The target was an FeS assembly protein from Bacillaceae.

Target sequence: MYNSIIVDYFSKPRHSGDMIDANRELKIGNSVCGDTIFMKIKVMDGKVVDAKYKAYGCATSLATADIFADYIIGKSIAEIGQLLTHEIDRMLGDLEPPQMHCLNILHDLFEQILSEA

Starting minibinder sequence: SKKERLAYFLKILEDNGEEDSMNGKEVAEIMAQLFPEFRELYEQGNYREIYRKAKEILKEEEDD

Folding the sequences together gives this model.
């Protein structure tokens, strides 16, 4: 069973694709097995102006990538860095136990975007 | 729209579900959550019929 947030983002991806002029890249997992996310981001003057991703894995992990990309576009790195742990934990909605690993994926994405400054 | 979502689901199965770890059961489950007309077929395990109906819906609206 998938919550309404996961269903919406999985069924109507907003940022799937590639980006030629990206200046930051985030990566989750590897291409051998498991969930993988390749995300390309363009940051200008400390602000995320665009983000695109390609992802492989379960529906929740694909939705996680799209939710993250949708959240960061239009925000400064400083704003992203101020988001609290419990606020991040709510971004995916109420997850079922098998889906909980996507919170780790989401936190890893936040950690990576903040560490490339 | 419903039509855009159905087209995307069929594309996912073509791009990922046949070659990657994502499977057709997962896509069918989400289709049944979004569109009640697929719920009974999903519960019966008849995912092929779900996909056939989705293709039929897309084809009919494009032929107008």
């Amino acid at each position: 069973m998938y919550n309404s947030i996961i269903v919406d983002y999985f069924s109507k991806p907003r940022h799937s694709g590639d980006m030629i002029d990206a200046n930051r890249e985030l990566k989750i997992g590897n291409s051998v097995c498991g969930d993988t996310i390749f995300m390309k981001i363009k940051v200008m003057d400390g602000k995320v102006v665009d983000a695109k991703y390609k992802a492989y894995g379960c529906a929740t992990s694909l939705a996680t990538a799209d939710i993250f990309a949708d959240y960061i576009i239009g925000k400064s790195i400083a704003e992203i860095g101020q988001l609290l742990t419990h606020e991040i934990d709510r971004m995916l909605g109420d997850l079922e136990p098998p889906q909980m690993h996507c919170l780790n994926i989401l936190h890893d994405l936040f950690e990576q975007i903040l560490s490339e400054a | 729209s419903k039509k855009e979502r159905l087209a995307y689901f069929l594309k996912i199965l073509e791009d990922n579900g046949e070659e990657d770890s994502m499977n057709g059961k997962e896509v069918a489950e989400i289709m049944a959550q979004l569109f009640p007309e697929f719920r009974e077929l999903y519960e019966q395990g008849n995912y092929r019929e779900i996909y056939r109906k989705a293709k039929e819906i897309l084809k009919e609206e494009e032929d107008d």

All structures and binding effects described here were predicted by computation, and none was measured.

## Variant 1: M22T/E26W/I30W

A threonine and two tryptophans were introduced into binder helix 2. The starting design could not be placed reliably on the target, so the original residues had no assignable contacts. Together, the substitutions pushed predicted binding downward. The variant also lacked a dependable pose, and the loss could not be traced to any one change.

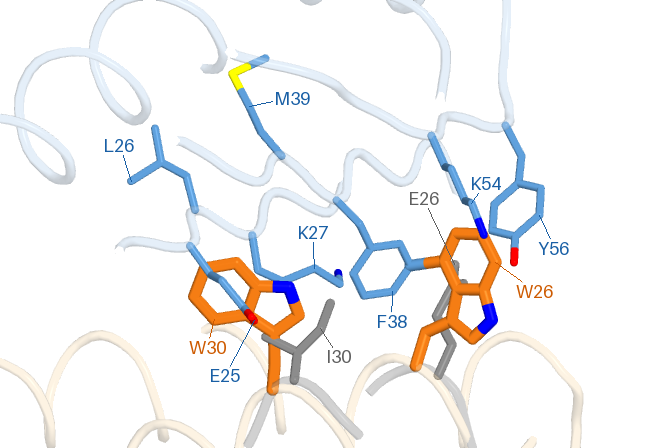
E26W and I30W near target E25, L26, K27, F38, M39, K54 and Y56, with the old binder overlaid on the new pose (old side chains gray, new ones orange, target residues blue). Only one of the repeated predictions is pictured each time, with dashes for its possible hydrogen bonds; the description keeps to bonds found in a majority of the models.

## Variant 2: E26N

Binder E26, a helix 2 glutamate with no known partner, became a shorter, neutral asparagine. Modeling suggested that the binder lost affinity for the target. Its position remained uncertain, leaving no structural explanation.

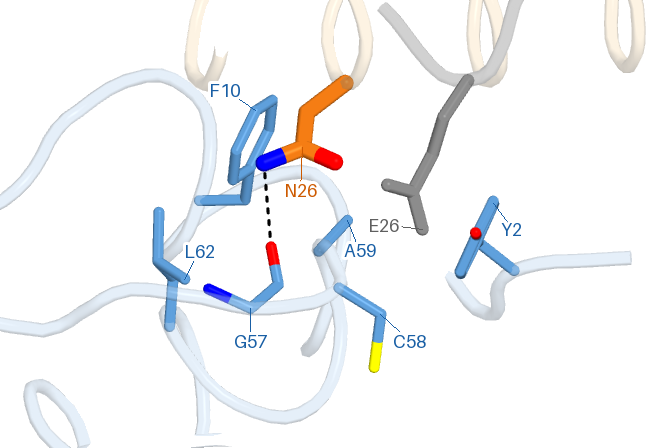
E26N with target Y2, F10, G57, C58, A59 and L62.

## Variant 3: E26I

The same glutamate was replaced by hydrophobic isoleucine. Swapped into the parent sequence, E26I impaired predicted binding, and no clear interface emerged. Since both a polar and a nonpolar replacement fared worse, the charge or reach of glutamate may have mattered, as may its greater tendency to form a helix.

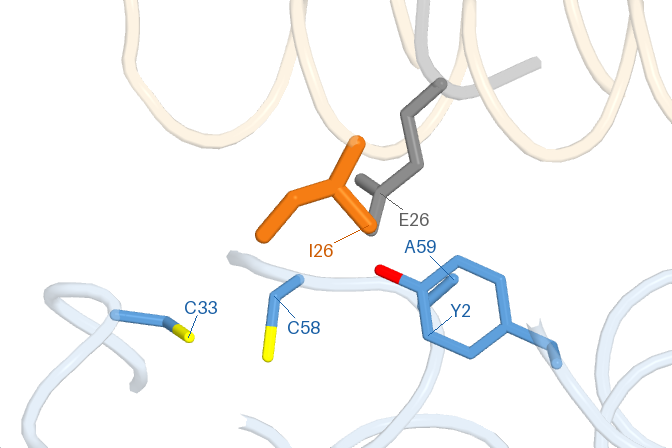
E26I with target Y2, C33, C58 and A59.

## Variant 4: L34I

Binder L34, at the end of helix 2 and without defined contacts, was exchanged for its isomer isoleucine. The prediction, in short, was likely no change in binding. This was consistent with a conservative substitution, although the pose stayed unresolved. Leucine was retained.

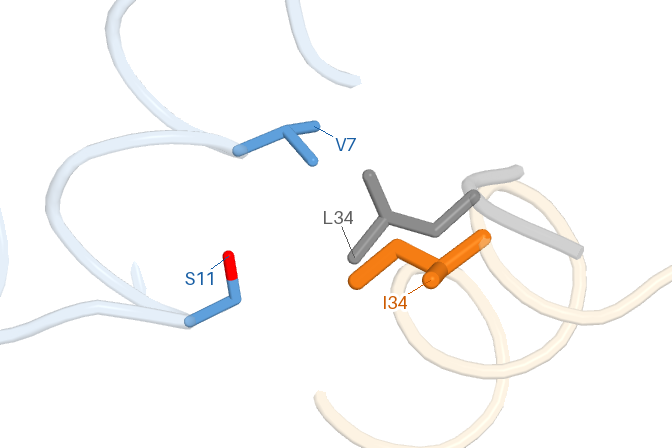
L34I with target V7 and S11.

## Variant 5: E29K

This substitution reversed the charge of binder E29, a helix 2 residue whose partners were undetermined. Overall, E29K pushed computed binding downward. Without a trustworthy pose, the loss could not be tied to any particular charge on the target.

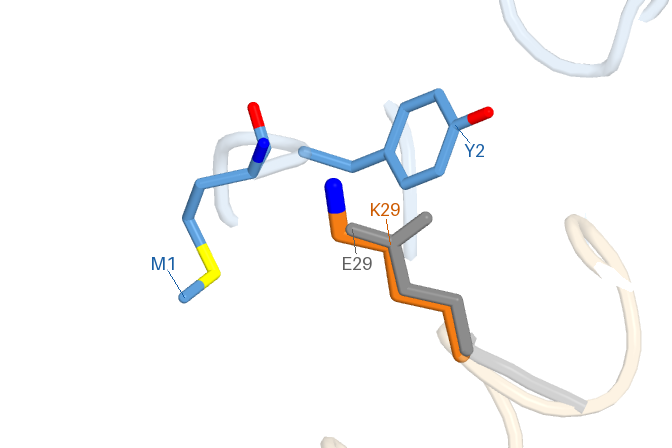
E29K with target M1 and Y2.

## Variant 6: D20M/Q33I/L34Q

Binder D20, in a loop, and Q33, in helix 2, became hydrophobic, while neighboring L34 became polar. None had established contacts. Modeling suggested that, upon these substitutions, the binder lost affinity. No reliable complex was obtained, and the three effects could not be separated.

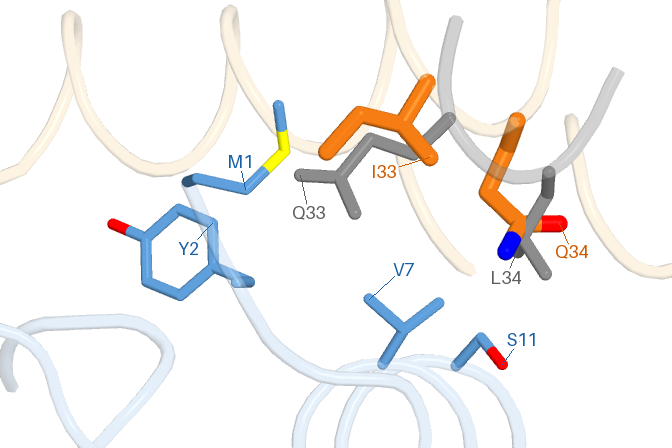
Q33I and L34Q with target M1, Y2, V7 and S11.

## Variant 7: R5Q

Binder R5 in helix 1, also without assigned partners, was replaced by neutral glutamine. Introduced into the parent sequence, R5Q did not appreciably alter predicted binding. The binder was still poorly placed, so the result said little about the value of arginine in a formed interface. R5 was kept.

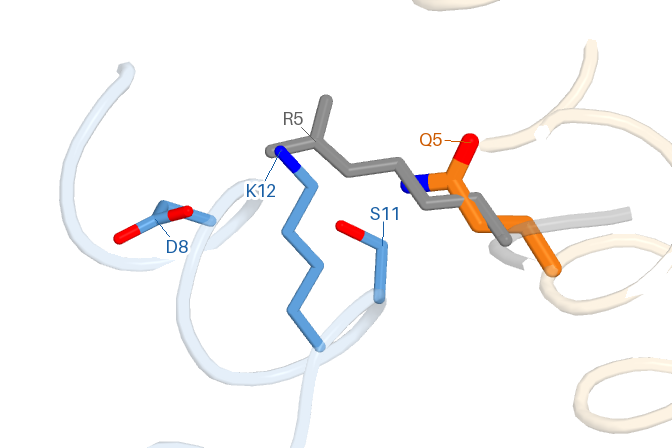
R5Q with target D8, S11 and K12.

## Variant 8: L34A

Binder L34, its contacts still unknown, was trimmed to alanine. The short version of the prediction was likely worse binding. No definite pose accounted for this, but the tolerance of isoleucine and the loss with alanine suggested a need for hydrophobic bulk. The decline of the variant containing L34Q was compatible with that reading.

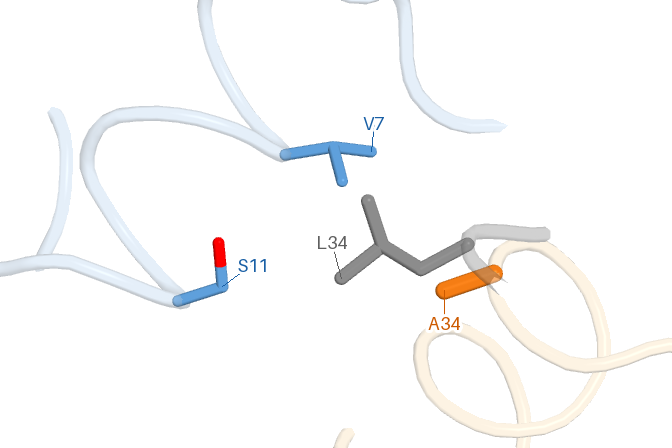
L34A with target V7 and S11.

## Variant 9: S21T

Binder S21, at the start of helix 2 and with no identified partner, gained a methyl group by becoming threonine. The substitution moved predicted binding essentially nowhere. It produced no credible interface and was not carried forward.

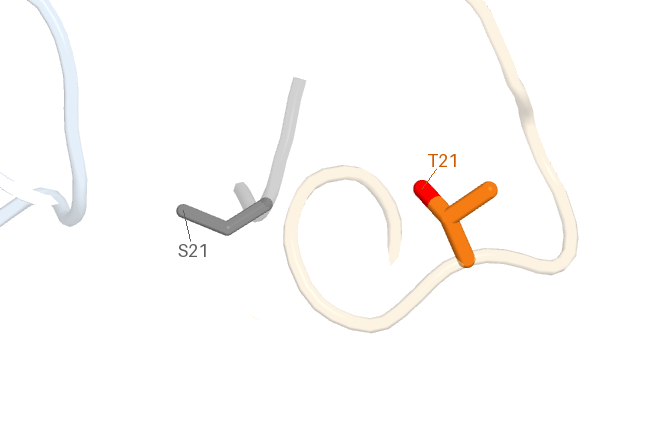
S21T, with the old binder overlaid on the new pose and no target residue near enough to draw.

## Variant 10: I12L/M22F/R52E

Two hydrophobic exchanges, in binder helices 1 and 2, were combined with a charge reversal in helix 4. Contacts were unavailable for all three original residues. Modeling suggested that the binder retained about the same affinity. The pose remained ambiguous, and neutral effects could not be distinguished from offsetting ones. The starting design remained the parent sequence.

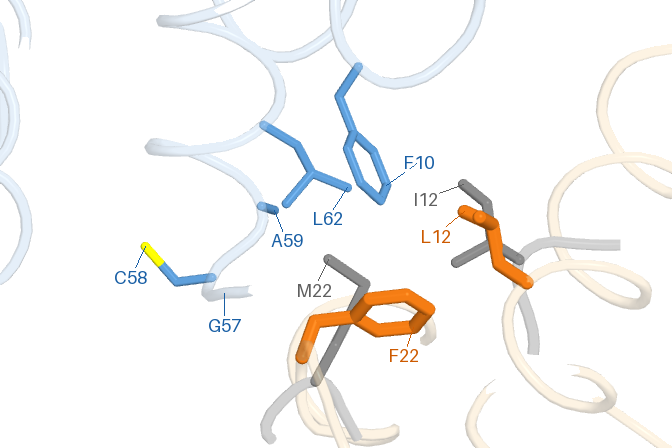
M22F and I12L with target F10, G57, C58, A59 and L62.

## Variant 11: E29W

Binder E29 in helix 2, still without a defined partner, became a bulky tryptophan. Placed in the parent sequence, E29W impaired modeled binding, and the docking geometry stayed doubtful. Lysine had also fared worse here, so removal of the glutamate was a plausible common cause.

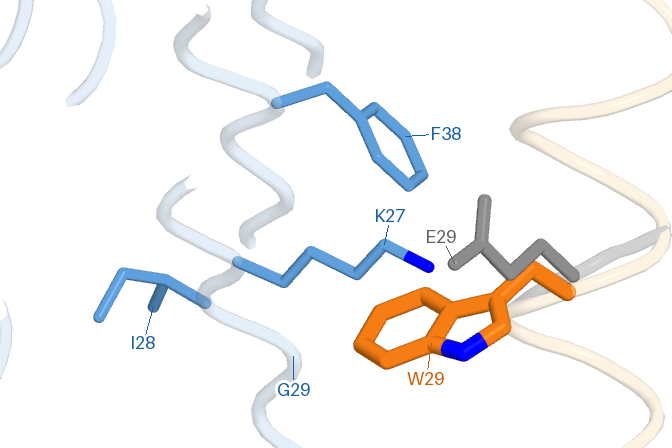
E29W with target K27, I28, G29 and F38, the old binder overlaid on the new pose.

## Variant 12: N23M

Binder N23, a polar helix 2 residue with no assignable contacts, was replaced by methionine. In brief, the prediction was likely better binding.

The binder now adopted a well-defined pose, with M23 resting against target C58. A flexible, nonpolar side chain probably suited this cysteine better than an amide, which is costly to bury without hydrogen-bonding partners. This variant became the parent sequence.

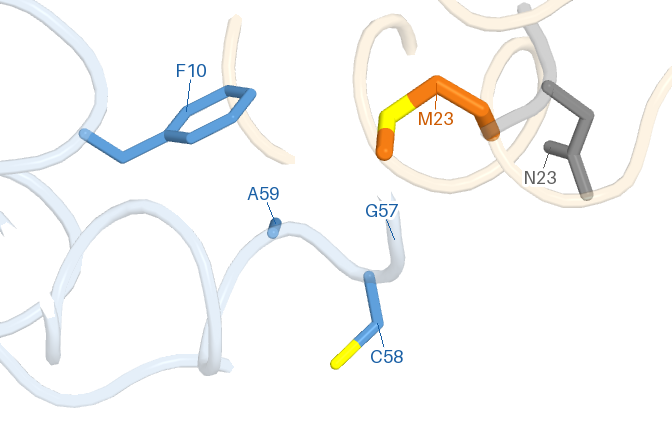
N23M with target F10, G57, C58 and A59.

## Variant 13: R5A/Y8R/E29D

In helix 1 of the parent sequence, R5 formed a salt bridge with target D8 and lay against target S11, while Y8 touched target P13. In helix 2, binder E29 hydrogen-bonded to the backbone of target M1 and leaned on target Y2. Taken together, R5A/Y8R/E29D pushed predicted binding sharply downward.

The binder could no longer be placed reliably. Alanine cannot form a salt bridge, and aspartate may have been too short to reach the target backbone, but no substitution was isolated as the cause. All three were discarded.

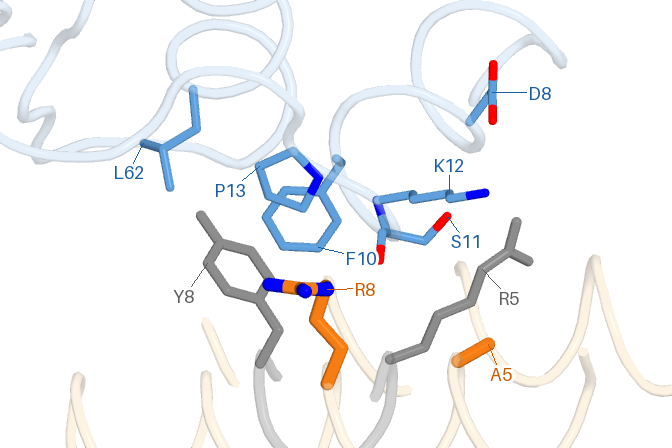
Y8R and R5A with target D8, F10, S11, K12, P13 and L62.

## Variant 14: Y8N/I12V/N16Y

Three positions along one face of binder helix 1 were changed. Binder Y8 had contacted target P13, binder I12 had rested on target F10, and binder N16 had only grazed target A55, Y56, G57 and L62. Modeling suggested that the binder gained a large amount of affinity.

Binder N8 hydrogen-bonded to the backbone of target S11 and sat against both S11 and P13. Binder V12 preserved the contact with target F10, and binder Y16 packed against target Y56 and L62. The unchanged binder R5 also gained contact with target K12. Smaller residues at positions 8 and 12 may have let the helix settle closer while tyrosine spanned a gap at position 16, although their separate contributions were unknown. All three were carried forward with N23M.

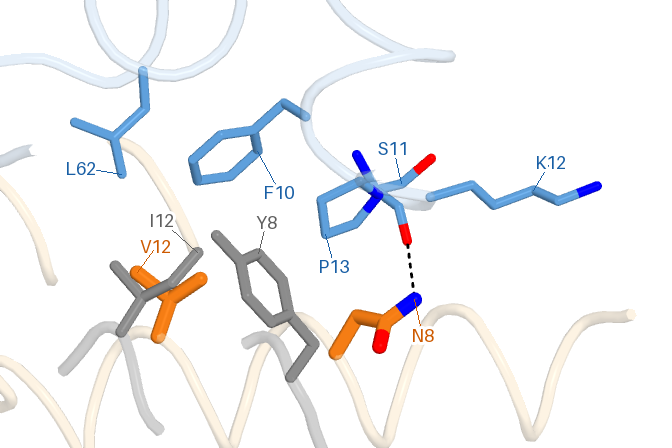
Y8N and I12V with target F10, S11, K12, P13 and L62.

## Variant 15: K25R

Binder K25 in helix 2, which made no persistent contact with the target, became arginine. Swapped into the parent sequence, K25R boosted predicted binding. R25 made no lasting contact either, so direct interactions did not explain the gain. An indirect effect on helix stability was possible. The substitution joined the parent sequence.

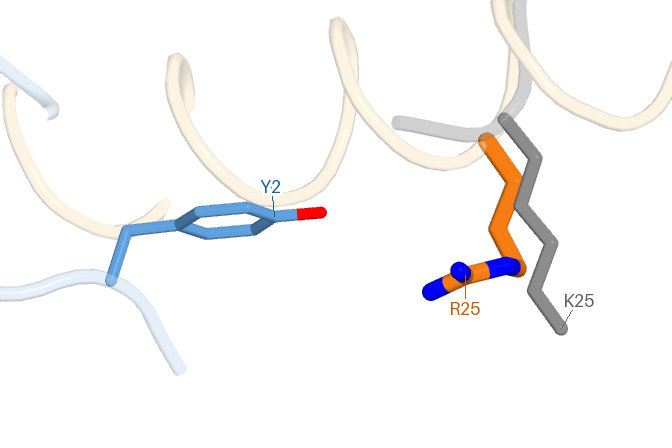
K25R with target Y2.

## Variant 16: A7K/D15E/D64N

These substitutions affected binder A7 and D15 in helix 1 and D64 at the C-terminus, none of which consistently touched the target. The prediction came down to likely no change in binding. The new residues also stayed out of the interface, which probably explained why the added positive net charge mattered little. None was kept.

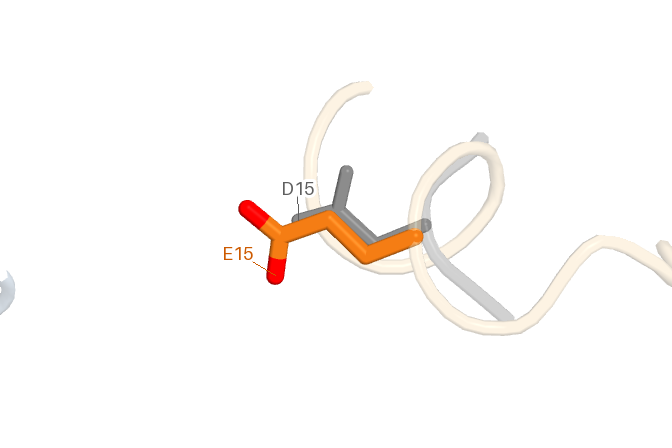
D15E, with no target residue close enough to be shown.

## Variant 17: F9Y

Binder F9 in helix 1 lay against target F10 and S11, and the substitution added a hydroxyl to its ring. F9Y drove computed binding steeply downward.

The variant had no dependable pose. The ring probably occupied a snug, largely nonpolar site, where a hydroxyl would either clash or be buried without a partner. Phenylalanine was retained.

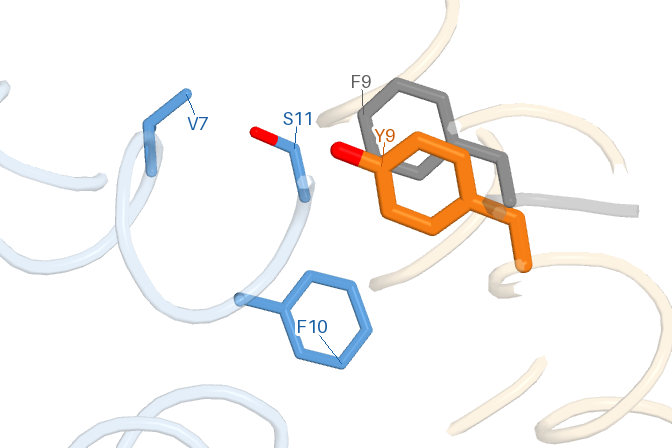
F9Y with target V7, F10 and S11.

## Variant 18: D15E/F35Y/D63N

Binder D15 in helix 1, F35 in a loop and D63 in helix 4 received conservative replacements. None had a stable contact with the target. Modeling suggested that the binder retained its affinity. The replacements likewise formed no regular contacts, and the added hydroxyl was presumably tolerated at position 35 because, unlike position 9, it lay outside the interface. The parent sequence was unchanged.

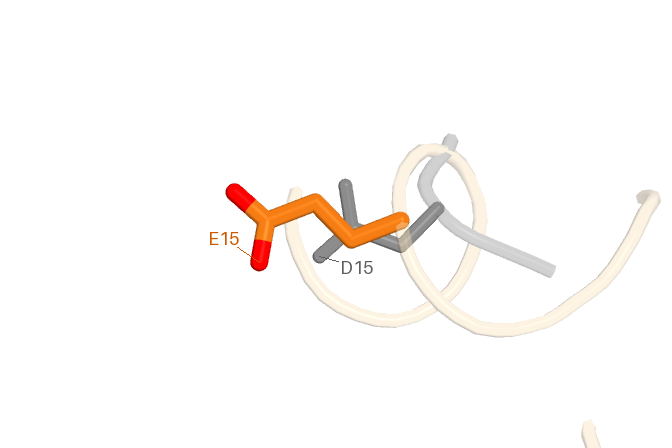
D15E, with no target residue within drawing range.

## Variant 19: N8Y/V12F/Y16N

Binder positions 8 and 16 were returned to their starting residues, and position 12 was enlarged to phenylalanine. In the parent sequence, N8 hydrogen-bonded to the backbone of target S11 and touched S11 and P13, while binder V12 met target F10. Binder Y16 lay against target Y56 and hydrogen-bonded to the backbone of target G57. Swapped in together, the three substitutions severely impaired predicted binding.

Binder Y8 touched only target P13, binder N16 scarcely reached target Y56, and both backbone hydrogen bonds disappeared. Binder F12 contacted target L62 as well as F10, but binder R5 lost its hydrogen bond to target S11 and its packing against S11 and K12. The larger rings may have propped the helix away from the target, though the loss of binder Y16 could also have been responsible. The variant was not adopted.

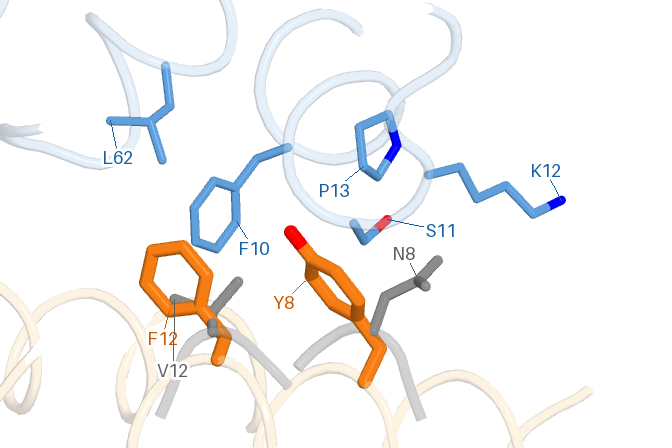
N8Y and V12F with target F10, S11, K12, P13 and L62.

## Final design and interface preferences

The best design was variant 15, which carried Y8N/I12V/N16Y/N23M/K25R. It was predicted to bind far better than the starting design and had a well-defined modeled interface.

Final sequence: SKKERLANFLKVLEDYGEEDSMMGREVAEIMAQLFPEFRELYEQGNYREIYRKAKEILKEEEDD

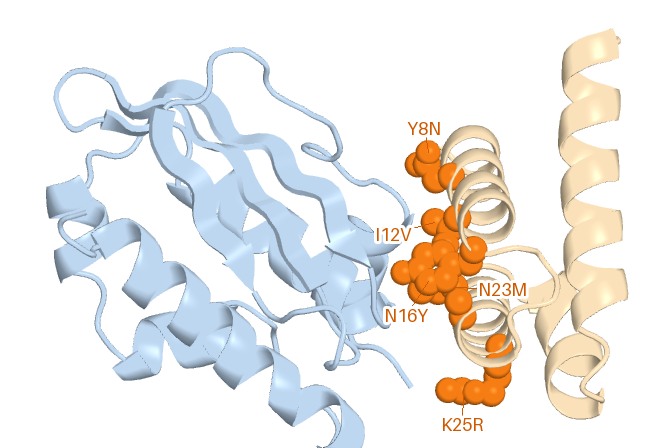
The final complex, with the target in pale blue, the binder in pale orange and side chains that differ from the start as orange spheres.

The predictions favored a nonpolar center around target F10, formed by binder F9, V12, M23, V27 and I30. Binder M23 extended this patch to target C58, and binder I30 and L34 covered target V7. Single substitutions supported methionine over asparagine at position 23, phenylalanine over tyrosine at position 9, and a bulky aliphatic residue at position 34, the last tested only before a pose was established.

Along helix 1, the favored combination was asparagine at position 8, compact valine at 12 and tyrosine at 16, which provided hydrogen bonds to the target backbone at S11 and G57. Nearby, the long, positive side chain of binder R5 paired with target D8, and binder E4 rested on target K12.

Along helix 2, long polar side chains engaged the target's N-terminal region. Binder E26 hydrogen-bonded to target Y2 and the backbone of target A59, while binder E29 and Q33 bonded to the backbones of target M1 and Y2, respectively. Arginine was preferred to lysine at binder position 25, for reasons the contacts did not reveal.

The predictions argued against replacing the glutamates at binder positions 26 and 29, adding a hydroxyl at position 9, shrinking position 34 to alanine, or combining large aromatics at 8 and 12 with a short residue at 16. The substitutions tried at positions 7, 15, 35, 63 and 64, outside the interface, offered no predicted benefit.